The binder covers a small patch near the N-terminus of a Nudix hydrolase domain-containing protein, where short strands and their adjoining loops present a mix of aromatic and charged side chains.

The target sequence is MQGDGDGWVFDADGQRYWGRHGAAGLLLTAPLGDDVDGIAVLLQHRAVWSHQGGTWGLPGGARDSHETVEQAAVREAHEEAGIAASDLEVTDSVVTHRASSGWTYTTVIARTAHQITTVANGESAELRWVPSTSVADLPLHPGLALAWPALVDRLQF

The starting design, a helical minibinder of 85 residues, is QSRLEELIERIAEAFNEAFRLYPEYDEEFKKIMDRIFDALAAMRGLSEEERLRRFREKAREELASMRRYMSEEDFEEMMDEVFNQ

The predicted pose of the binder on its target:
């Protein structure tokens, strides 16, 4: 089935959101390393010349109407970073932004056994495993920056 | 749902259709869209009636500039759907 989620949604304050049925992103976690306490998360860097240039965010995009938010986040991670659904386990989903229009962004939290080698989709995106303790030091997409303190608390084991 | 919210939705659908029909003008349409909705954001603090009046006027002006990118049939249908509900 062709996706029906692409499209802009707006609120009365002039804010603009991508996704007719909301959007979802994947916060994928892995151990920092063998015998090392802590976790790394997978982040995506848009090139400086892109629309979102210079910031780090999560793989993600618009949800299609036939999908759950979990399915959308996993599909987008596969499309943008080459991550197979069989390599990850979804553990949580959190609405991390809710617009007055009813539009939502959901962060889907998943784990994998290792820091998987990723394959960028060729849009000059860089993908990097970042220690969770270093994420706040990066220039984050505003939505992720706002949500990160609550998200990092949910990553405790 | 308010009249302002209804107009916003119709404008949103117009842009989503324009992006679909004319992907080669994606950047041009996004600039027009941004001018419309940046103007709406700047109307914070005005009554909903005044925001509707100014937003409708601004949207008509900006959407008219899309005529150069679209077929006459598509352009007229868009304007009708947005402004002549």
């Amino acid at each position: 089935m062709q996706g029906d989620g692409d499209g802009w949604v707006f609120d009365a304050d002039g804010q603009r959101y991508w996704g007719r049925h909301g959007a979802a992103g994947l916060l994928l976690t892995a151990p920092l390393g063998d015998d090392v306490d802590g976790i790394a998360v997978l982040l995506q860097h848009r090139a400086v010349w892109s629309h979102q240039g210079g910031t780090w965010g999560l793989p993600g995009g618009a949800r299609d109407s036939h999908e759950t938010v979990e399915q959308a986040a996993v599909r987008e991670a596969h499309e943008e970073a080459g991550i197979a659904a069989s390599d990850l386990e979804v553990t949580d989903s959190v609405v991390t932004h809710r617009a007055s229009s009813g539009w939502t962004y959901t962060t889907v939290i998943a784990r994998t056994a290792h820091q998987i080698t990723t394959v960028a989709n060729g849009e000059s995106a860089e993908l990097r495993w970042v220690p969770s303790t270093s994420v706040a030091d990066l220039p984050l997409h505003p939505g992720l920056a706002l949500a990160w303190p609550a998200l990092v608390d949910r990553l405790q084991f | 749902q308010s009249r302002l919210e209804e107009l916003i939705e119709r404008i949103a659908e117009a842009f989503n259709e324009a992006f679909r029909l004319y992907p080669e003008y994606d950047e041009e349409f996004k600039k027009i869209m941004d001018r419309i909705f940046d103007a709406l954001a700047a109307m914070r603090g005005l009554s909903e009636e005044e925001r509707l009046r100014r937003f409708r006027e601004k949207a008509r002006e900006e959407l008219a500039s899309m005529r150069r990118y679209m077929s006459e049939e598509d352009f007229e249908e868009m304007m009708d759907e947005v402004f002549n509900q």

All structures and binding changes here come from computation, and none has been checked by experiment. Each round mutates the template, meaning the best design so far, and is compared with it. Mutations are always in the binder.

What does Asp38Trp do in the second helix? Predicted binding is unchanged, and the starting design remains the template. Neither side chain makes a steady contact with the target, so the large ring adds nothing to the interface. Binder Arg44 stops packing against target Asp13, at no evident cost.

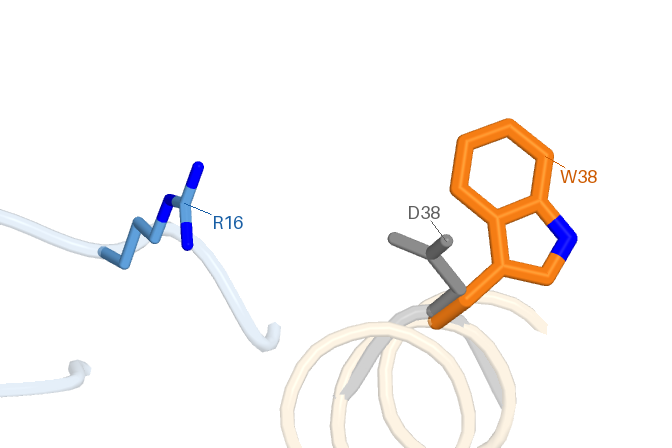
Asp38Trp is shown near target Arg16, with the old side chain gray, the new one orange and target residues blue. Dashes in these pictures mark polar contacts in a single prediction; only those that persist from model to model count as bonds in the text.

How does Ala12Gly fare in the first helix? It improves predicted binding and enters the template. The alanine rests on target Phe10, which glycine only grazes. Binder Asn16 gains packing against target Trp8, while binder Leu40 and Arg44 lose contacts with target Ala12 and Asp13, respectively. The helix may settle differently, but the contacts do not clearly explain the gain.

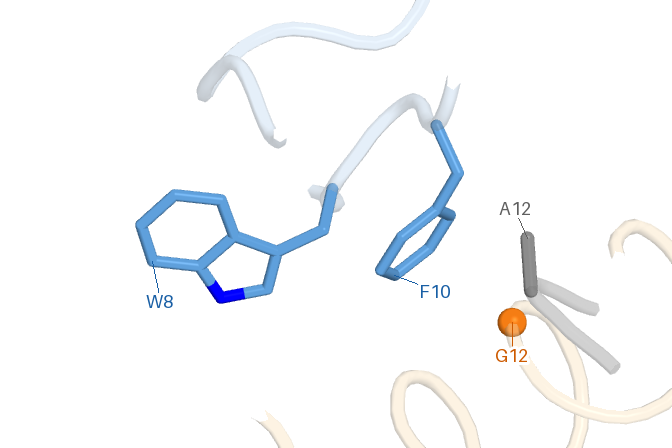
Ala12Gly is shown with target Trp8 and Phe10.

What follows from Asn16Phe, a turn along that helix? Predicted binding is greatly reduced, and the variant cannot be placed reliably on the target. The asparagine lies against target Gly7 and Trp8 and hydrogen-bonds to the Trp8 backbone. A phenyl ring cannot make that bond, a likely reason for the loss.

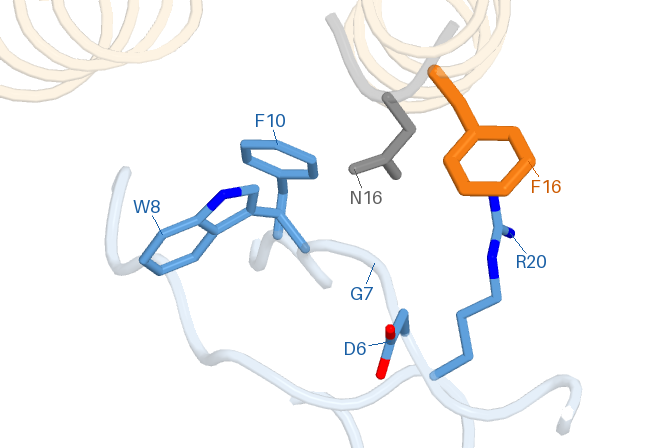
Asn16Phe, overlaid on the template's pose, is shown with target Gly7, Trp8 and Phe10.

What does Asp38Trp do on the current template? This time predicted binding is sharply reduced. Here the aspartate forms a salt bridge with target Arg16, and tryptophan offers no steady contact in return. Binder Asn16 and Lys30 also lose their packing on target Trp8. The same mutation probably costs more now because it has an interaction to break.

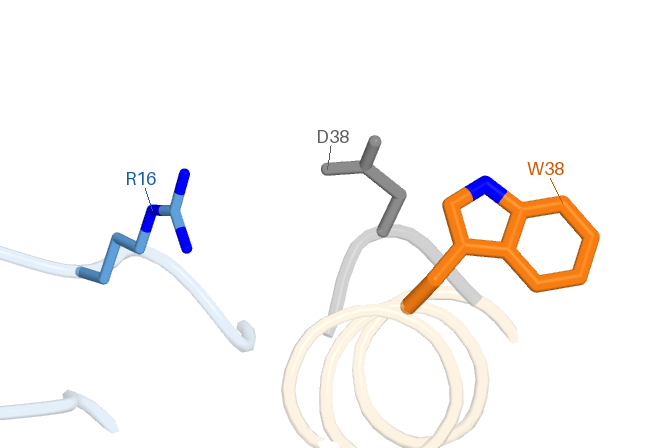
Asp38Trp is shown beside target Arg16.

What about Phe37Leu, in the second helix? Predicted binding is improved, and the leucine is carried forward. It touches the same target residues as the ring: Phe10, Gly14 and Arg16. Binder Phe15 now reaches target Phe10 and binder Leu40 regains target Ala12, although some packing on target Trp8 and the binder's Asp38 salt bridge disappear. The smaller side chain may let its neighbors sit closer.

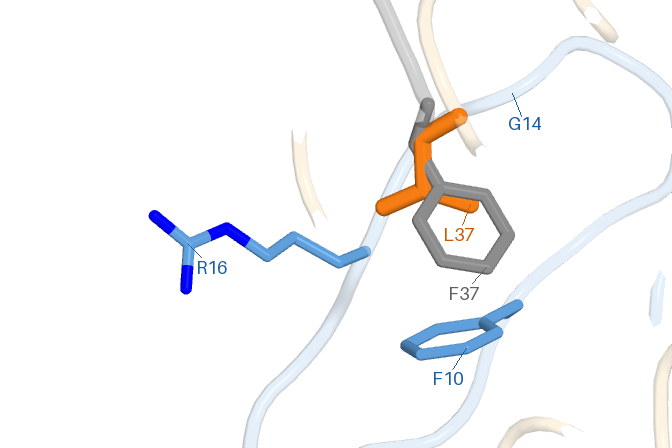
Phe37Leu is shown with target Phe10, Gly14 and Arg16.

Where does Ala41His, a turn further on, lead? It leaves predicted binding essentially unchanged and is not kept. Alanine only brushes target Asp13 and Gly14, whereas histidine hydrogen-bonds to the Asp13 backbone. Such a bond may merely replace one made with water.

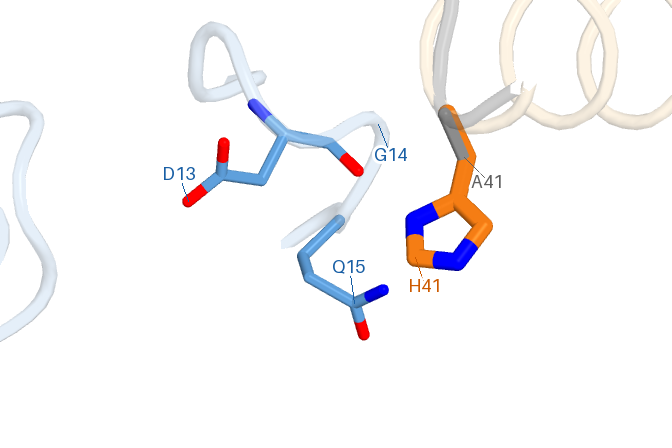
Ala41His is shown with target Asp13, Gly14 and Gln15.

How does the design respond to Leu37Pro? Predicted binding is heavily reduced, and no dependable bound arrangement emerges. Proline lacks leucine's reach toward target Phe10, Gly14 and Arg16. It also has no backbone NH for helical hydrogen bonding, so it probably distorts the second helix.

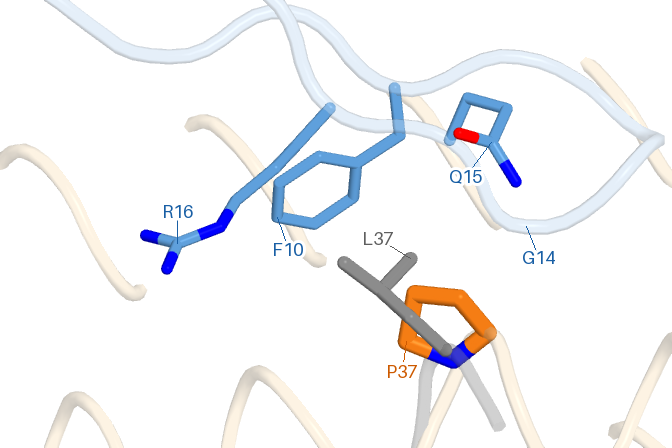
Leu37Pro, overlaid on the template's pose, is shown with target Phe10, Gly14 and Arg16.

What is the effect of Arg44Lys, in the loop after that helix? Predicted binding is about the same, so arginine stays. In this template it packs against target Asp13, forms a salt bridge with it and hydrogen-bonds to its backbone. Lysine keeps the charge but hardly meets Asp13, suggesting that these contacts contribute little.

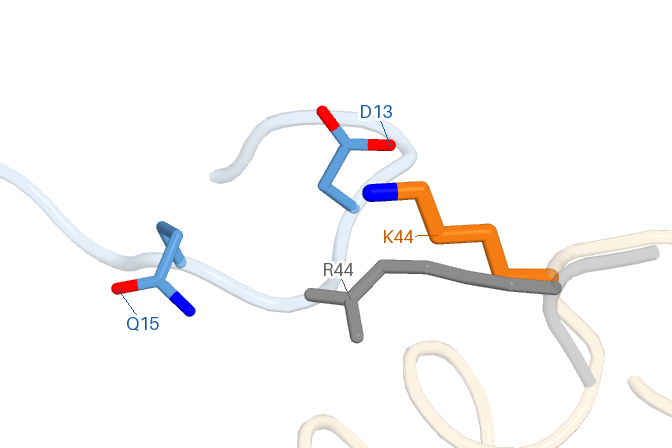
Arg44Lys is shown with target Asp13 and Gln15.

What happens with Ile8Ser, early in the first helix? The mutation reduces predicted binding. Isoleucine covers target Phe10 and Ala12, while the small, polar serine just skims Phe10. Binder Ile11 picks up contact with that ring as binder Phe15 loses it. The lost nonpolar surface is the likely cause.

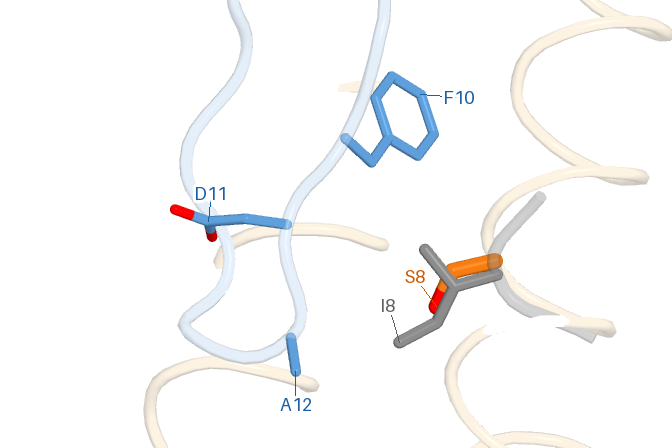
Ile8Ser is shown with target Phe10, Asp11 and Ala12.

How does the pair Ile8Leu/Arg44Lys compare? Predicted binding is effectively unchanged, and the template stands. Leucine preserves the packing on target Phe10 and Ala12, binder Ile11 gains contact with Phe10, and lysine again largely lets go of target Asp13. Since the lysine alone is neutral, leucine appears to be a fair substitute for isoleucine.

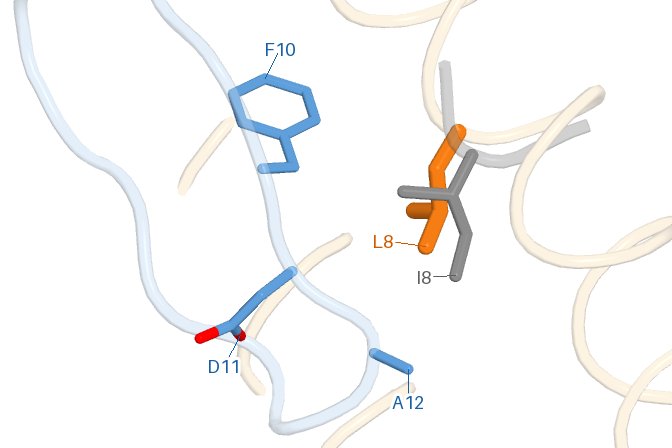
Ile8Leu is shown with target Phe10, Asp11 and Ala12.

What comes of Leu37Tyr? The result is greatly reduced predicted binding, with no trustworthy model of the complex. The space that leucine fills against target Phe10, Gly14 and Arg16 may be too tight for a rigid ring with a hydroxyl, consistent with the earlier preference for leucine over phenylalanine.

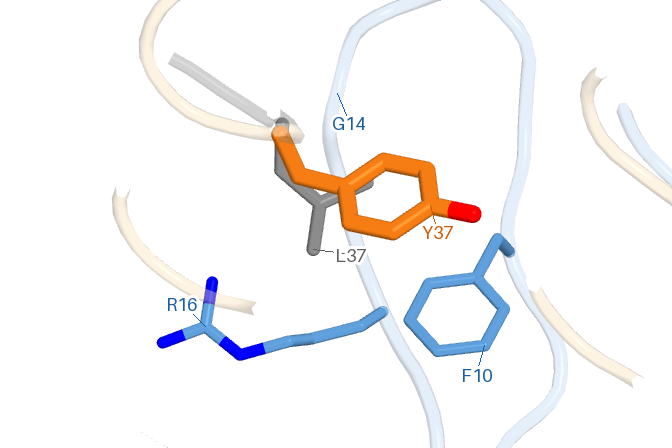
Leu37Tyr is shown with target Phe10, Gly14 and Arg16.

And Met33Arg, a turn earlier in the same helix? Predicted binding is steeply reduced, and the binder's position becomes uncertain. Methionine lies across target Trp8, Phe10 and Arg16. Arginine would bring a positive charge into this largely nonpolar contact, next to a like charge, which plausibly explains the loss.

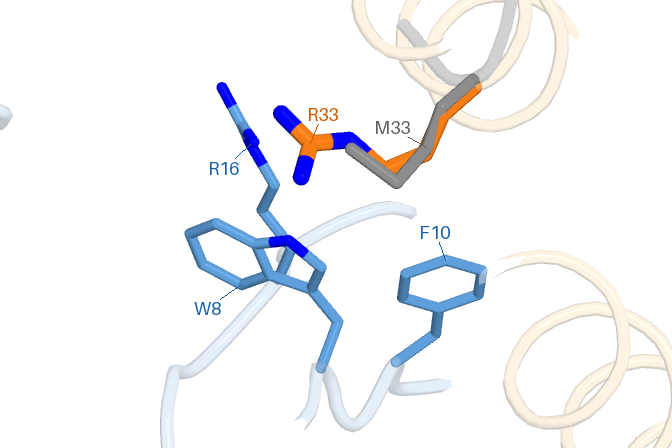
Met33Arg, overlaid on the template's pose, is shown with target Trp8, Phe10 and Arg16.

What does Gly12Ser/Phe19Leu do in the first helix? Together the mutations improve predicted binding, and both join the template. Serine packs against target Phe10, which glycine scarcely reaches. Leucine gives up most of phenylalanine's contact with target Trp8, while binder Lys30 regains contact there. Neither mutation is tried alone, so the gain cannot be assigned to either.

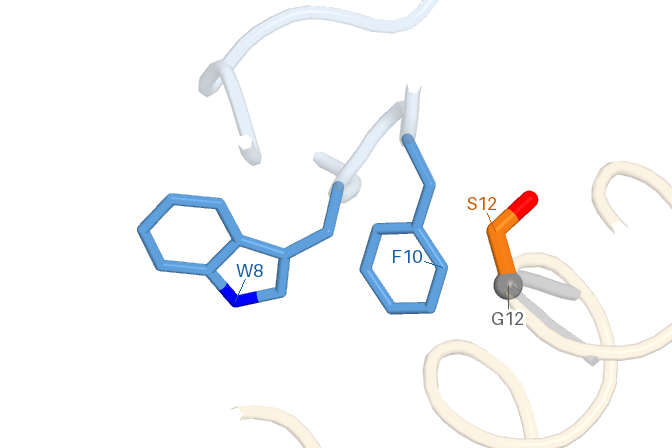
Gly12Ser is shown with target Trp8 and Phe10.

What if Leu37Phe restores the original residue? Predicted binding is strongly reduced. The ring still meets target Phe10 and Gly14 but misses Arg16. Binder Phe15 loses target Phe10, and binder Lys30 loses target Trp8, as though the extra bulk holds the surrounding side chains away.

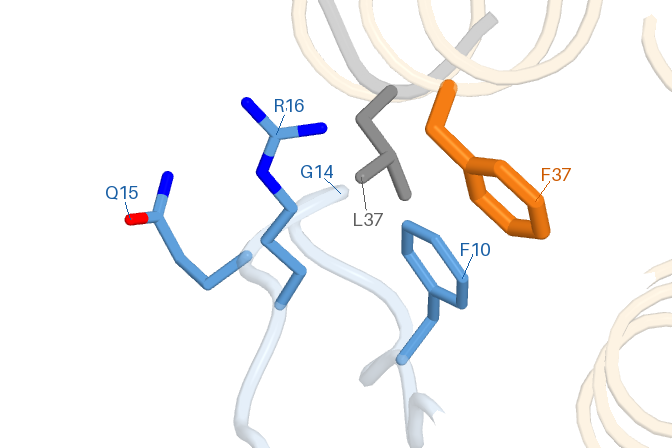
Leu37Phe is shown with target Phe10, Gly14 and Arg16.

How does Asn16Gly turn out? It brings a large reduction in predicted binding. The packing on target Gly7 and the hydrogen bond to the target Trp8 backbone vanish, as do binder Glu13's salt bridge to target Arg20 and binder Lys30's contact with Trp8. Binder Ser12 now packs on Trp8 and bonds to its backbone, evidently without compensating. With both a larger and a smaller replacement faring badly, asparagine's shape and amide seem to matter.

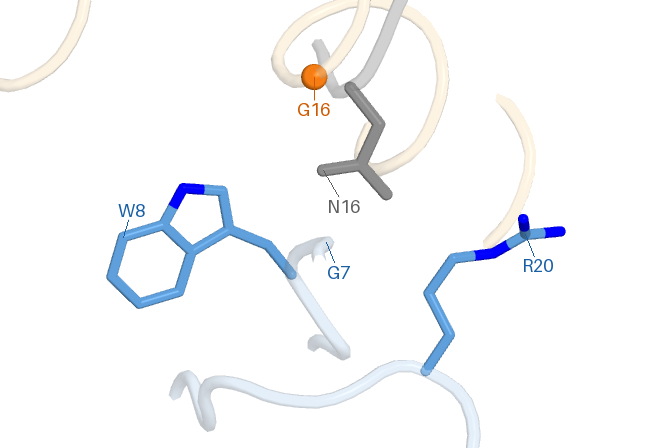
Asn16Gly is shown with target Gly7, Trp8 and Arg20.

What does Leu40Met change, late in the second helix? Predicted binding is practically unchanged, and leucine is retained. Both side chains rest on target Ala12 and Gly14, so this shallow surface seems to accept either nonpolar shape.

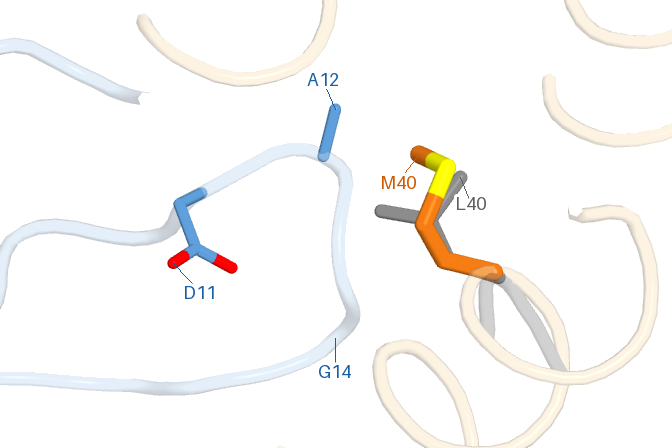
Leu40Met is shown with target Asp11, Ala12 and Gly14.

What results from Leu37Phe/Glu57Ala, spanning the second and third helices? Predicted binding is greatly reduced. Phenylalanine again misses target Arg16, and binder Phe15 again loses target Phe10. Binder position 57 has no steady target contact with either side chain. Leu37Phe alone causes a large loss, so it probably accounts for this one.

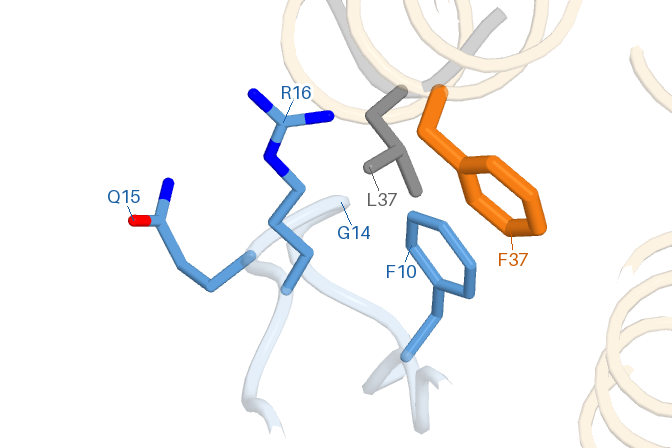
Leu37Phe is shown with target Phe10, Gly14 and Arg16.

What does Ile11Tyr do in the first helix? Predicted binding is reduced, so isoleucine stays. Both residues pack on target Phe10, but with tyrosine, binder Phe15 loses that ring and binder Lys30 loses target Trp8. Added packing between binder Arg44 and target Asp13 does not make up the difference. The larger side chain may crowd its neighbors.

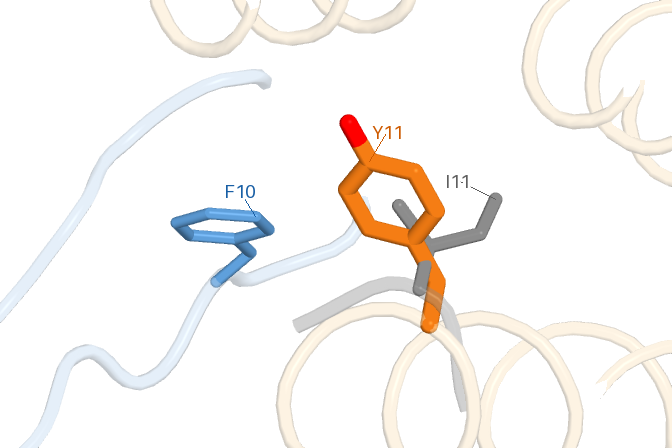
Ile11Tyr is shown with target Phe10.

The best design overall comes from the Gly12Ser/Phe19Leu round and differs from the start by Ala12Ser/Phe19Leu/Phe37Leu. Its predicted binding is greatly improved over the starting design, and its interface is modelled with confidence.

Its sequence is QSRLEELIERISEAFNEALRLYPEYDEEFKKIMDRILDALAAMRGLSEEERLRRFREKAREELASMRRYMSEEDFEEMMDEVFNQ

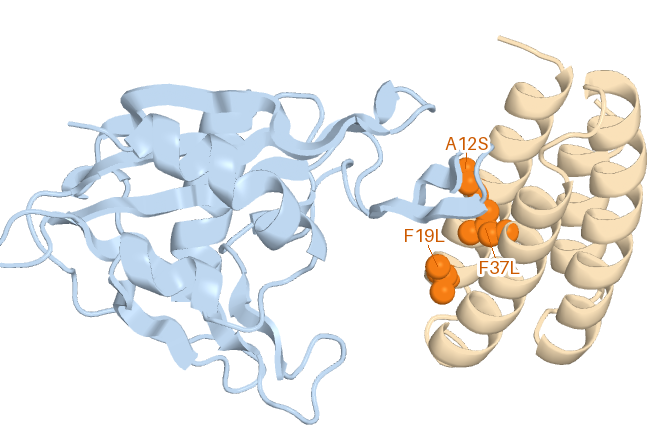
The final complex is shown with the target pale blue, the binder pale orange and the side chains that differ from the start as orange spheres.

For this target, the predictions favor close nonpolar packing around its Phe10 and Trp8. On the binder, that means isoleucine or leucine at 8, isoleucine at 11, methionine at 33 and leucine at 37, with Phe15 and Lys30 completing the cover. Serine at 12 and leucine at 19 are favored as a pair, and either leucine or methionine at 40 suits target Ala12 and Gly14.

The polar contact most clearly favored is binder Asn16's hydrogen bond to the target Trp8 backbone. Binder Glu13 and Asp34 pair with target Arg20 and Arg16, and binder Arg51 bonds to the target Ala12 backbone, though these binder positions go untested. Contacts from binder positions 41 and 44 to target Asp13 appear to matter little.

The predictions argue against aromatic rings or proline at binder position 37, tyrosine at 11, serine at 8, arginine at 33, and phenylalanine or glycine at 16. They also disfavor tryptophan at 38 wherever the aspartate it replaces pairs with target Arg16.